A phenylalanine on one of the target's helices meets side chains from two different loops of the nanobody in this post. The target is BZ3500_MvSof-1268-A1-R1_Chr1-3g01718, a protein from Microbotryum, or possibly one domain of it. Every structure and binding outcome here is computed, not measured.

The target sequence: MLMGSLDCLSHGLKLPATAQLVYCSGQIHSENGPGGTVVVQGSTADKTKMIIGNLEKVLKAGGSSLTQLVKVNIYITSFDFFGEMNEIYNELIPNPKPPRTCVCVKDLPFGAQIEIECTGWTED

The starting nanobody: QVQLQESGGGLVQPGGSLRLSCAASGDISDFHLLGWYRQSPGKQRELVATIAQSGKTFHVYSVKGRFTISRENAKNAWYLQMNSLKPEDTGVYYCHALDRDFEDSWGQGTQVTVSS

Numbering runs sequentially along each chain, without an antibody scheme. That phenylalanine is Phe79, and the site extends to its helical neighbours and a loop around Leu6. Each mutant edits the template, the best design so far.

The Phe58Met and Leu98Phe mutant is predicted to leave the nanobody far less able to bind. In the template, CDR2's Phe58 lies against the target's Gly83, Glu84 and Glu87, while CDR3's Leu98 touches Phe79. The mutant has no reliable pose, so its contacts cannot tell us which edit matters.

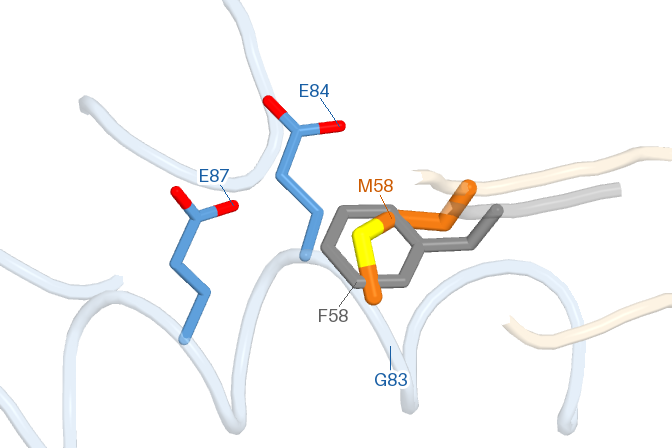
Phe58Met beside the target's Gly83, Glu84 and Glu87, with the old side chain gray, the new one orange and target residues blue. Dashes in these pictures mark polar contacts in a single prediction; only those that persist from model to model count as bonds in the text.

With His32Trp and Asp104Val in the sequence, expected affinity is much lower. His32, in CDR1, rests on the target's Phe79, and Asp104, in CDR3, on its Met1. The mutant's placement is uncertain, though tryptophan may be too bulky beside Phe79.

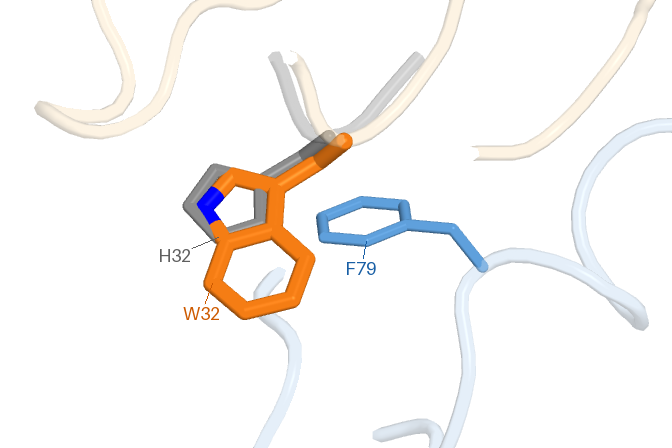
His32Trp next to the target's Phe79.

Phe58Glu with Leu98Phe likely makes a far looser binder. No dependable complex emerges, but the chemistry suggests a problem: a negative charge replaces the ring beside the target's Glu84 and Glu87.

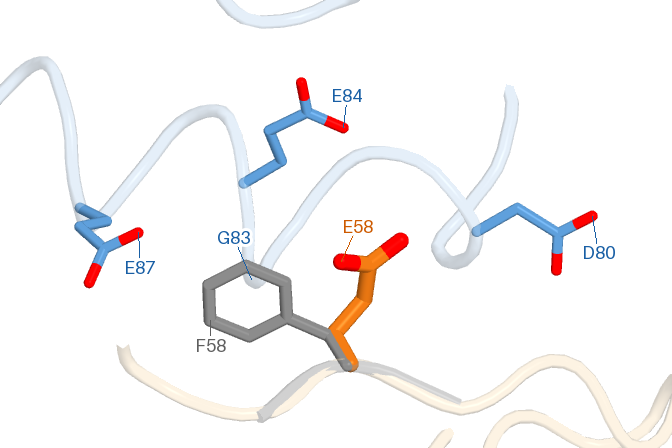
Phe58Glu, overlaid on the template's pose, with the target's Asp80, Gly83, Glu84 and Glu87.

Phe58Tyr plus Asp104Asn is a large predicted loss for binding. Both edits are conservative, adding a hydroxyl near the target's helix and removing a charge near its Met1. The old contacts don't explain why the pose becomes so doubtful.

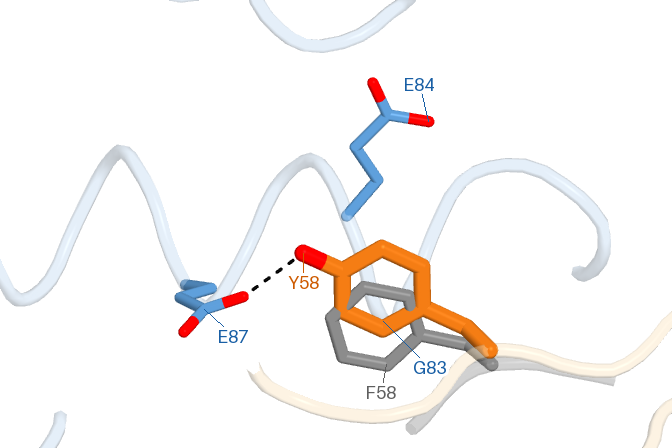
Phe58Tyr against the target's Gly83, Glu84 and Glu87.

The Ser54Tyr and Phe102Ser mutant is thought to bind much more poorly. CDR2's Ser54 hydrogen-bonds to the target's Asp80, and CDR3's Phe102 leans on Phe79. The model cannot place the mutant, perhaps because tyrosine overshoots Asp80 or serine falls short of Phe79.

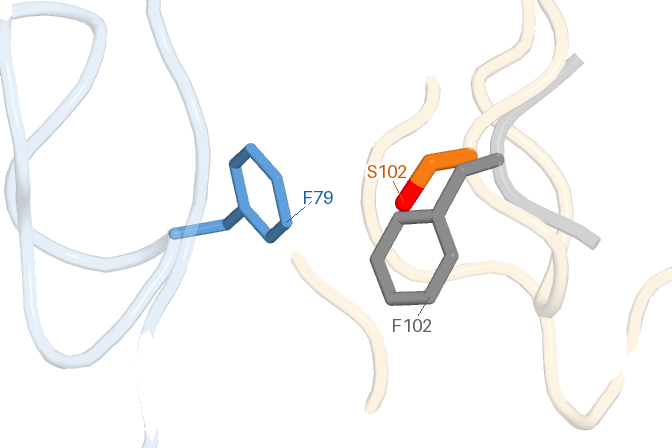
Phe102Ser near the target's Phe79.

Once Leu98Ile and Phe102Gln are in, predicted affinity is higher. Both new side chains keep contact with the target's Phe79. Gln102 also reaches the target's Cys104, on a strand, and hydrogen-bonds to its backbone, which phenylalanine's ring cannot do. That bond plausibly helps, though isoleucine may contribute too. Both edits enter the template.

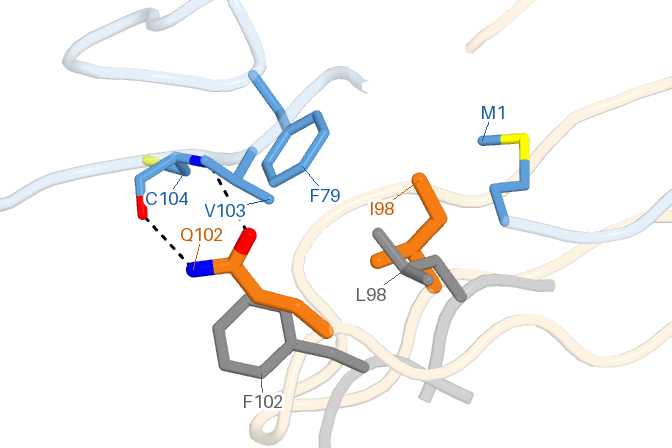
Phe102Gln and Leu98Ile with the target's Met1, Phe79, Val103 and Cys104.

His32Ile with Phe58Tyr probably loosens binding greatly against this new template. The edits alter contacts with the target's Phe79 and Gly83, and no convincing pose remains. Tyr58 has now fared badly with different partners, which casts suspicion on it without isolating it.

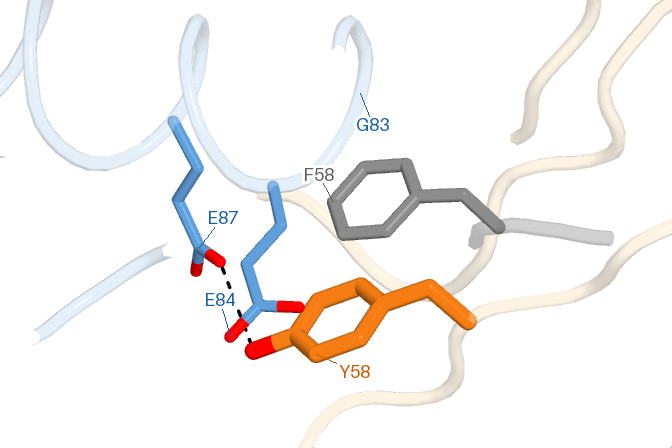
Phe58Tyr alongside the target's Gly83, Glu84 and Glu87.

Ala52Phe plus Phe58Arg is a heavy computed loss. Arginine might seem suited to the target's glutamates, but it gives up the flat ring, while phenylalanine may crowd the spot where CDR2's Ala52 meets Asp80. The pose is too uncertain to decide.

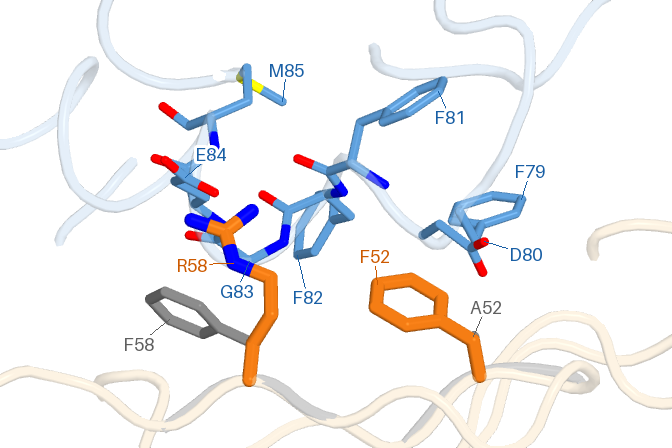
Phe58Arg and Ala52Phe, overlaid on the template's pose, with the target's Phe79 through Met85.

The Lys56His and Gln102Trp mutant is expected to be far less able to bind. CDR2's Lys56 lies against the target's Asp80, and histidine is shorter and mostly neutral. Tryptophan is unlikely to reproduce Gln102's bond to Cys104. Either could explain the unsettled pose.

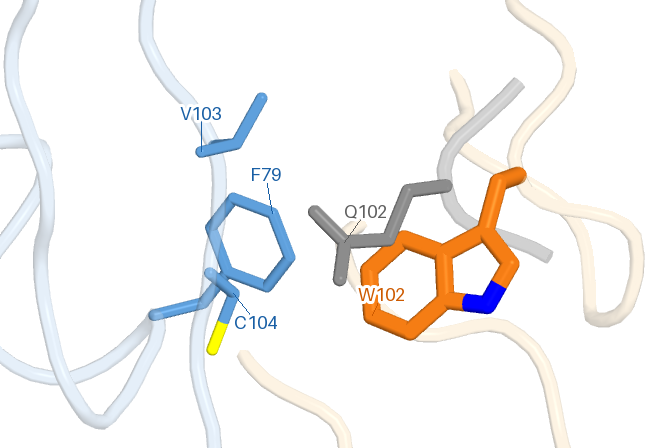
Gln102Trp with the target's Phe79, Val103 and Cys104.

With Phe58Leu and Ile98Leu, modelled affinity drops sharply, and the complex is poorly defined. Leu98 already sat against the target's Phe79 in the starting design, so suspicion leans toward position 58. Glycine has no side chain, and a flat ring may cover the target's Gly83 better than leucine does.

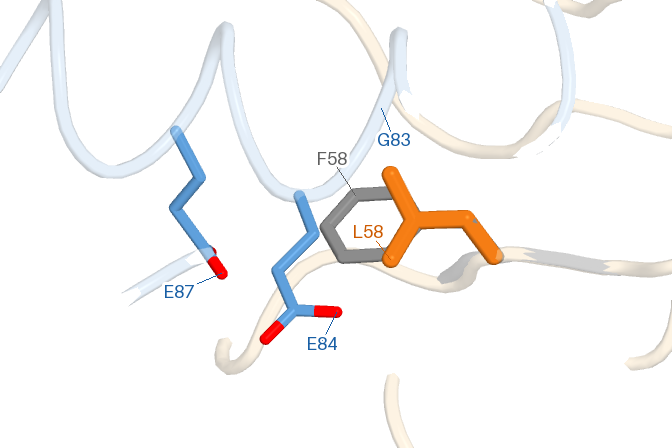
Phe58Leu, overlaid on the template's pose, with the target's Gly83, Glu84 and Glu87.

Gln102Asn with Asp104Gly likely gives a much looser binder, with no trustworthy pose. Asparagine keeps the amide but is a carbon shorter, so it may miss the backbone of the target's Cys104. The nanobody's Asp104 has no lasting target contact in this template, though glycine could make CDR3 floppier.

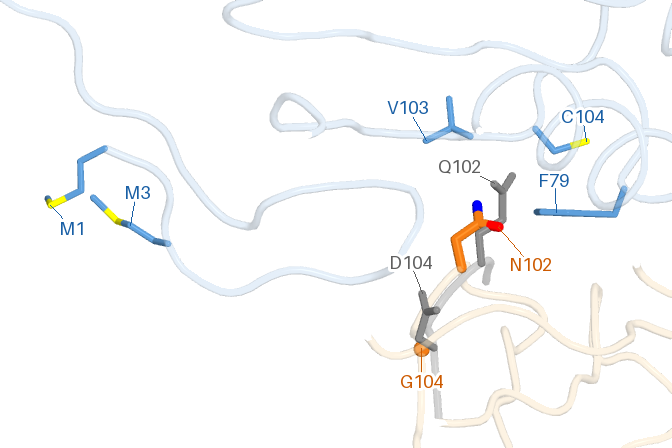
Gln102Asn and Asp104Gly with the target's Met1, Met3, Phe79, Val103 and Cys104.

Leu33Val plus Ala52Leu is a major predicted loss. CDR1's Leu33 touches the target's Phe79 and Phe82, and valine may be too short to span them. Leucine also adds bulk by Asp80. The mutant finds no clear placement.

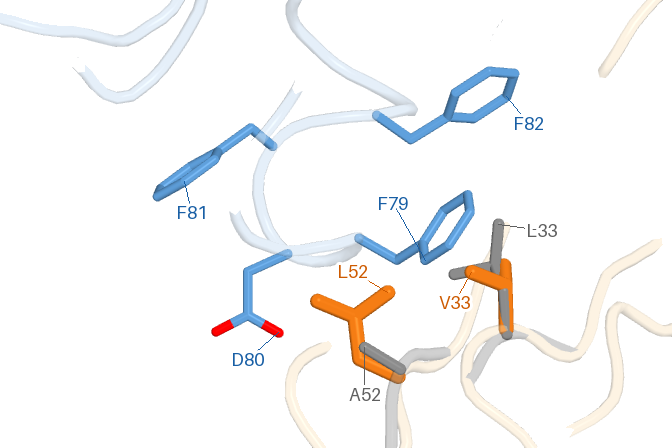
Ala52Leu and Leu33Val, overlaid on the template's pose, with the target's Phe79 through Phe82.

The Thr50Ile and Ala52Val mutant is thought to bind far less well. CDR2's Thr50 only grazes the target's Gly83, and Ala52 rests on Asp80. The pose is unresolved, but every larger residue tried at 52 accompanies a loss, suggesting little room there.

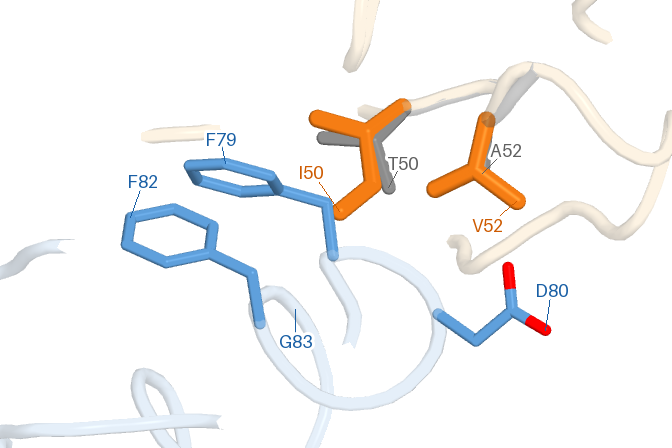
Ala52Val and Thr50Ile, overlaid on the template's pose, with the target's Phe79, Asp80, Phe82 and Gly83.

Once His32Leu and Ser54Asn are in, expected affinity is far lower. Leucine removes a polar group beside the target's Phe79, and asparagine may not match serine's geometry for bonding to Asp80. Neither idea can be checked in so uncertain a complex.

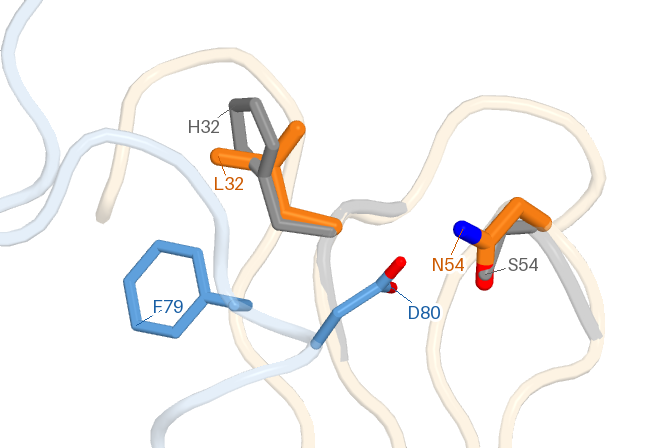
His32Leu and Ser54Asn, overlaid on the template's pose, with the target's Phe79 and Asp80.

Leu33Pro with Phe58Ile probably makes binding much looser, and leaves no credible pose. Proline could distort the backbone where Leu33 meets the target's Phe79 and Phe82, while isoleucine again takes the ring away from Gly83.

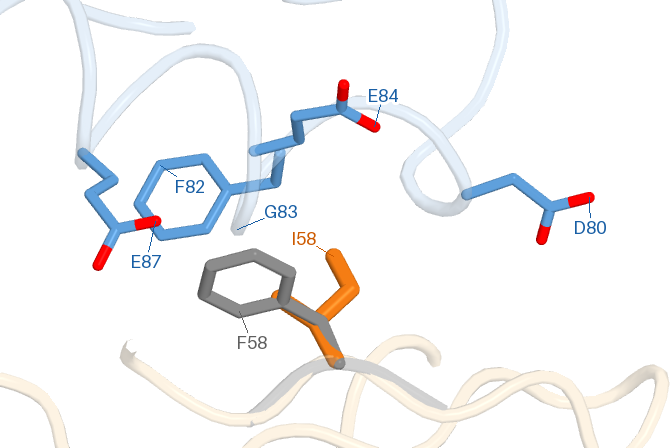
Phe58Ile, overlaid on the template's pose, with the target's Asp80, Phe82, Gly83, Glu84 and Glu87.

His32Leu plus Gln102Phe is a steep modelled loss. Surrounding the target's Phe79 with more hydrophobic groups sounds attractive, yet no stable placement results. Restoring phenylalanine forfeits the side-chain bond to the target's Cys104, which may be part of the cost.

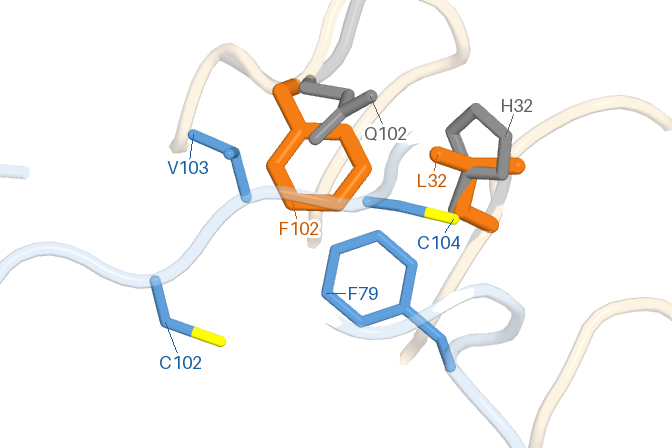
Gln102Phe and His32Leu, overlaid on the template's pose, with the target's Phe79, Cys102, Val103 and Cys104.

The His32Arg and Gln53Ser mutant is predicted to be much less able to bind. CDR2's Gln53 makes no persistent target contact, so the long, charged arginine beside the target's Phe79 is the likelier cause, though the doubtful pose leaves this open.

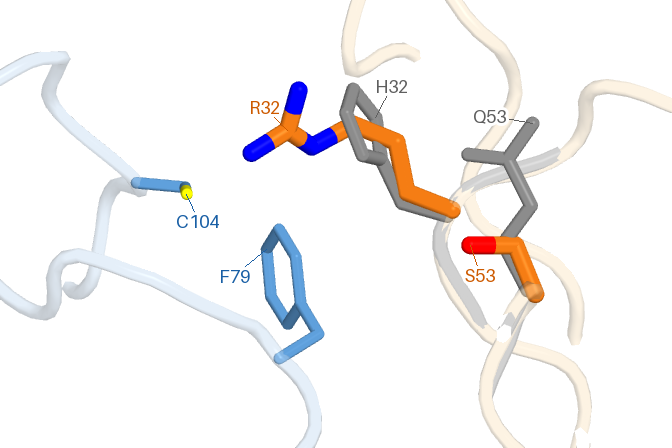
His32Arg and Gln53Ser, overlaid on the template's pose, with the target's Phe79 and Cys104.

With Ser54Asp and Ile98Tyr, computed affinity falls a long way, and the complex is again unreliable. Aspartate puts a like charge where serine bonded to the target's Asp80. Tyrosine, like phenylalanine earlier, may be too large for isoleucine's place against Phe79.

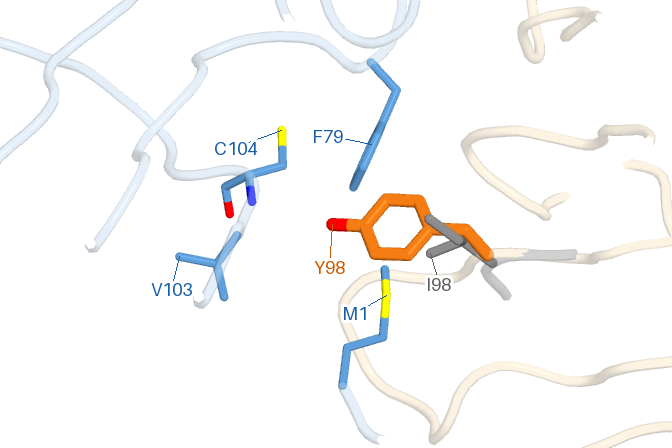
Ile98Tyr, overlaid on the template's pose, with the target's Met1, Phe79, Val103 and Cys104.

His32Gln with Asp104Trp likely makes a tighter binder. Gln32 keeps histidine's contact with the target's Phe79 and is similarly polar and mid-sized. Trp104 brushes the target's Leu6 and Phe82, where aspartate had no steady partner. These modest contact changes don't fully explain the gain or show which edit supplies it. Both are carried forward.

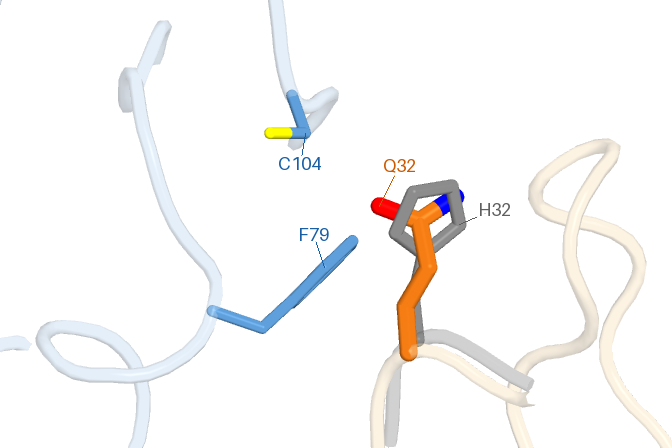
His32Gln with the target's Phe79 and Cys104.

The best design overall thus carries His32Gln, Leu98Ile, Phe102Gln and Asp104Trp. It is predicted to bind far better than the start, with a confidently modelled interface.

Its sequence: QVQLQESGGGLVQPGGSLRLSCAASGDISDFQLLGWYRQSPGKQRELVATIAQSGKTFHVYSVKGRFTISRENAKNAWYLQMNSLKPEDTGVYYCHAIDRDQEWSWGQGTQVTVSS

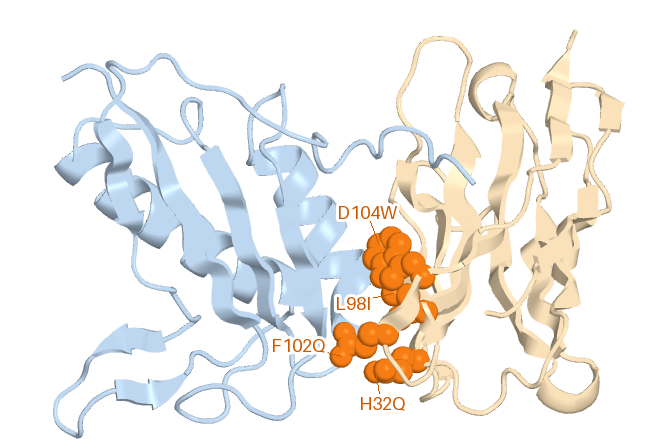
The whole final complex, with the target pale blue, the nanobody pale orange and side chains that differ from the start as orange spheres.

So what does this target want? Since the edits came in pairs, preferences at single positions are inferences. Around the target's Phe79, the predictions favor a mix of aliphatic and polar side chains: the nanobody's Leu33 and Ile98, a neutral, mid-sized polar residue at 32, and Gln102, long enough to bond to the backbone of the target's Cys104. Tryptophan is accommodated at the nanobody's position 104.

Along the target's helix, they favor leaving CDR2 alone, with small Ala52, hydrogen-bonding Ser54 and positive Lys56 at Asp80, and Phe58 over Gly83. Every mutant replacing Phe58 fares far worse in the models, even with tyrosine.

The unedited framework carries the rest. Its Tyr37, Gln44, Arg45 and Trp106 gather around the target's Leu6, Arg45 makes backbone bonds with Ser5 and Asp7, Leu47 meets Phe82, and the backbone of Tyr61 bonds to Glu87.

The predictions argue against extra bulk at the nanobody's position 52, aromatic rings at 98 or 102, hydrophobic residues or arginine at 32, and new negative charges facing the target's acidic helix.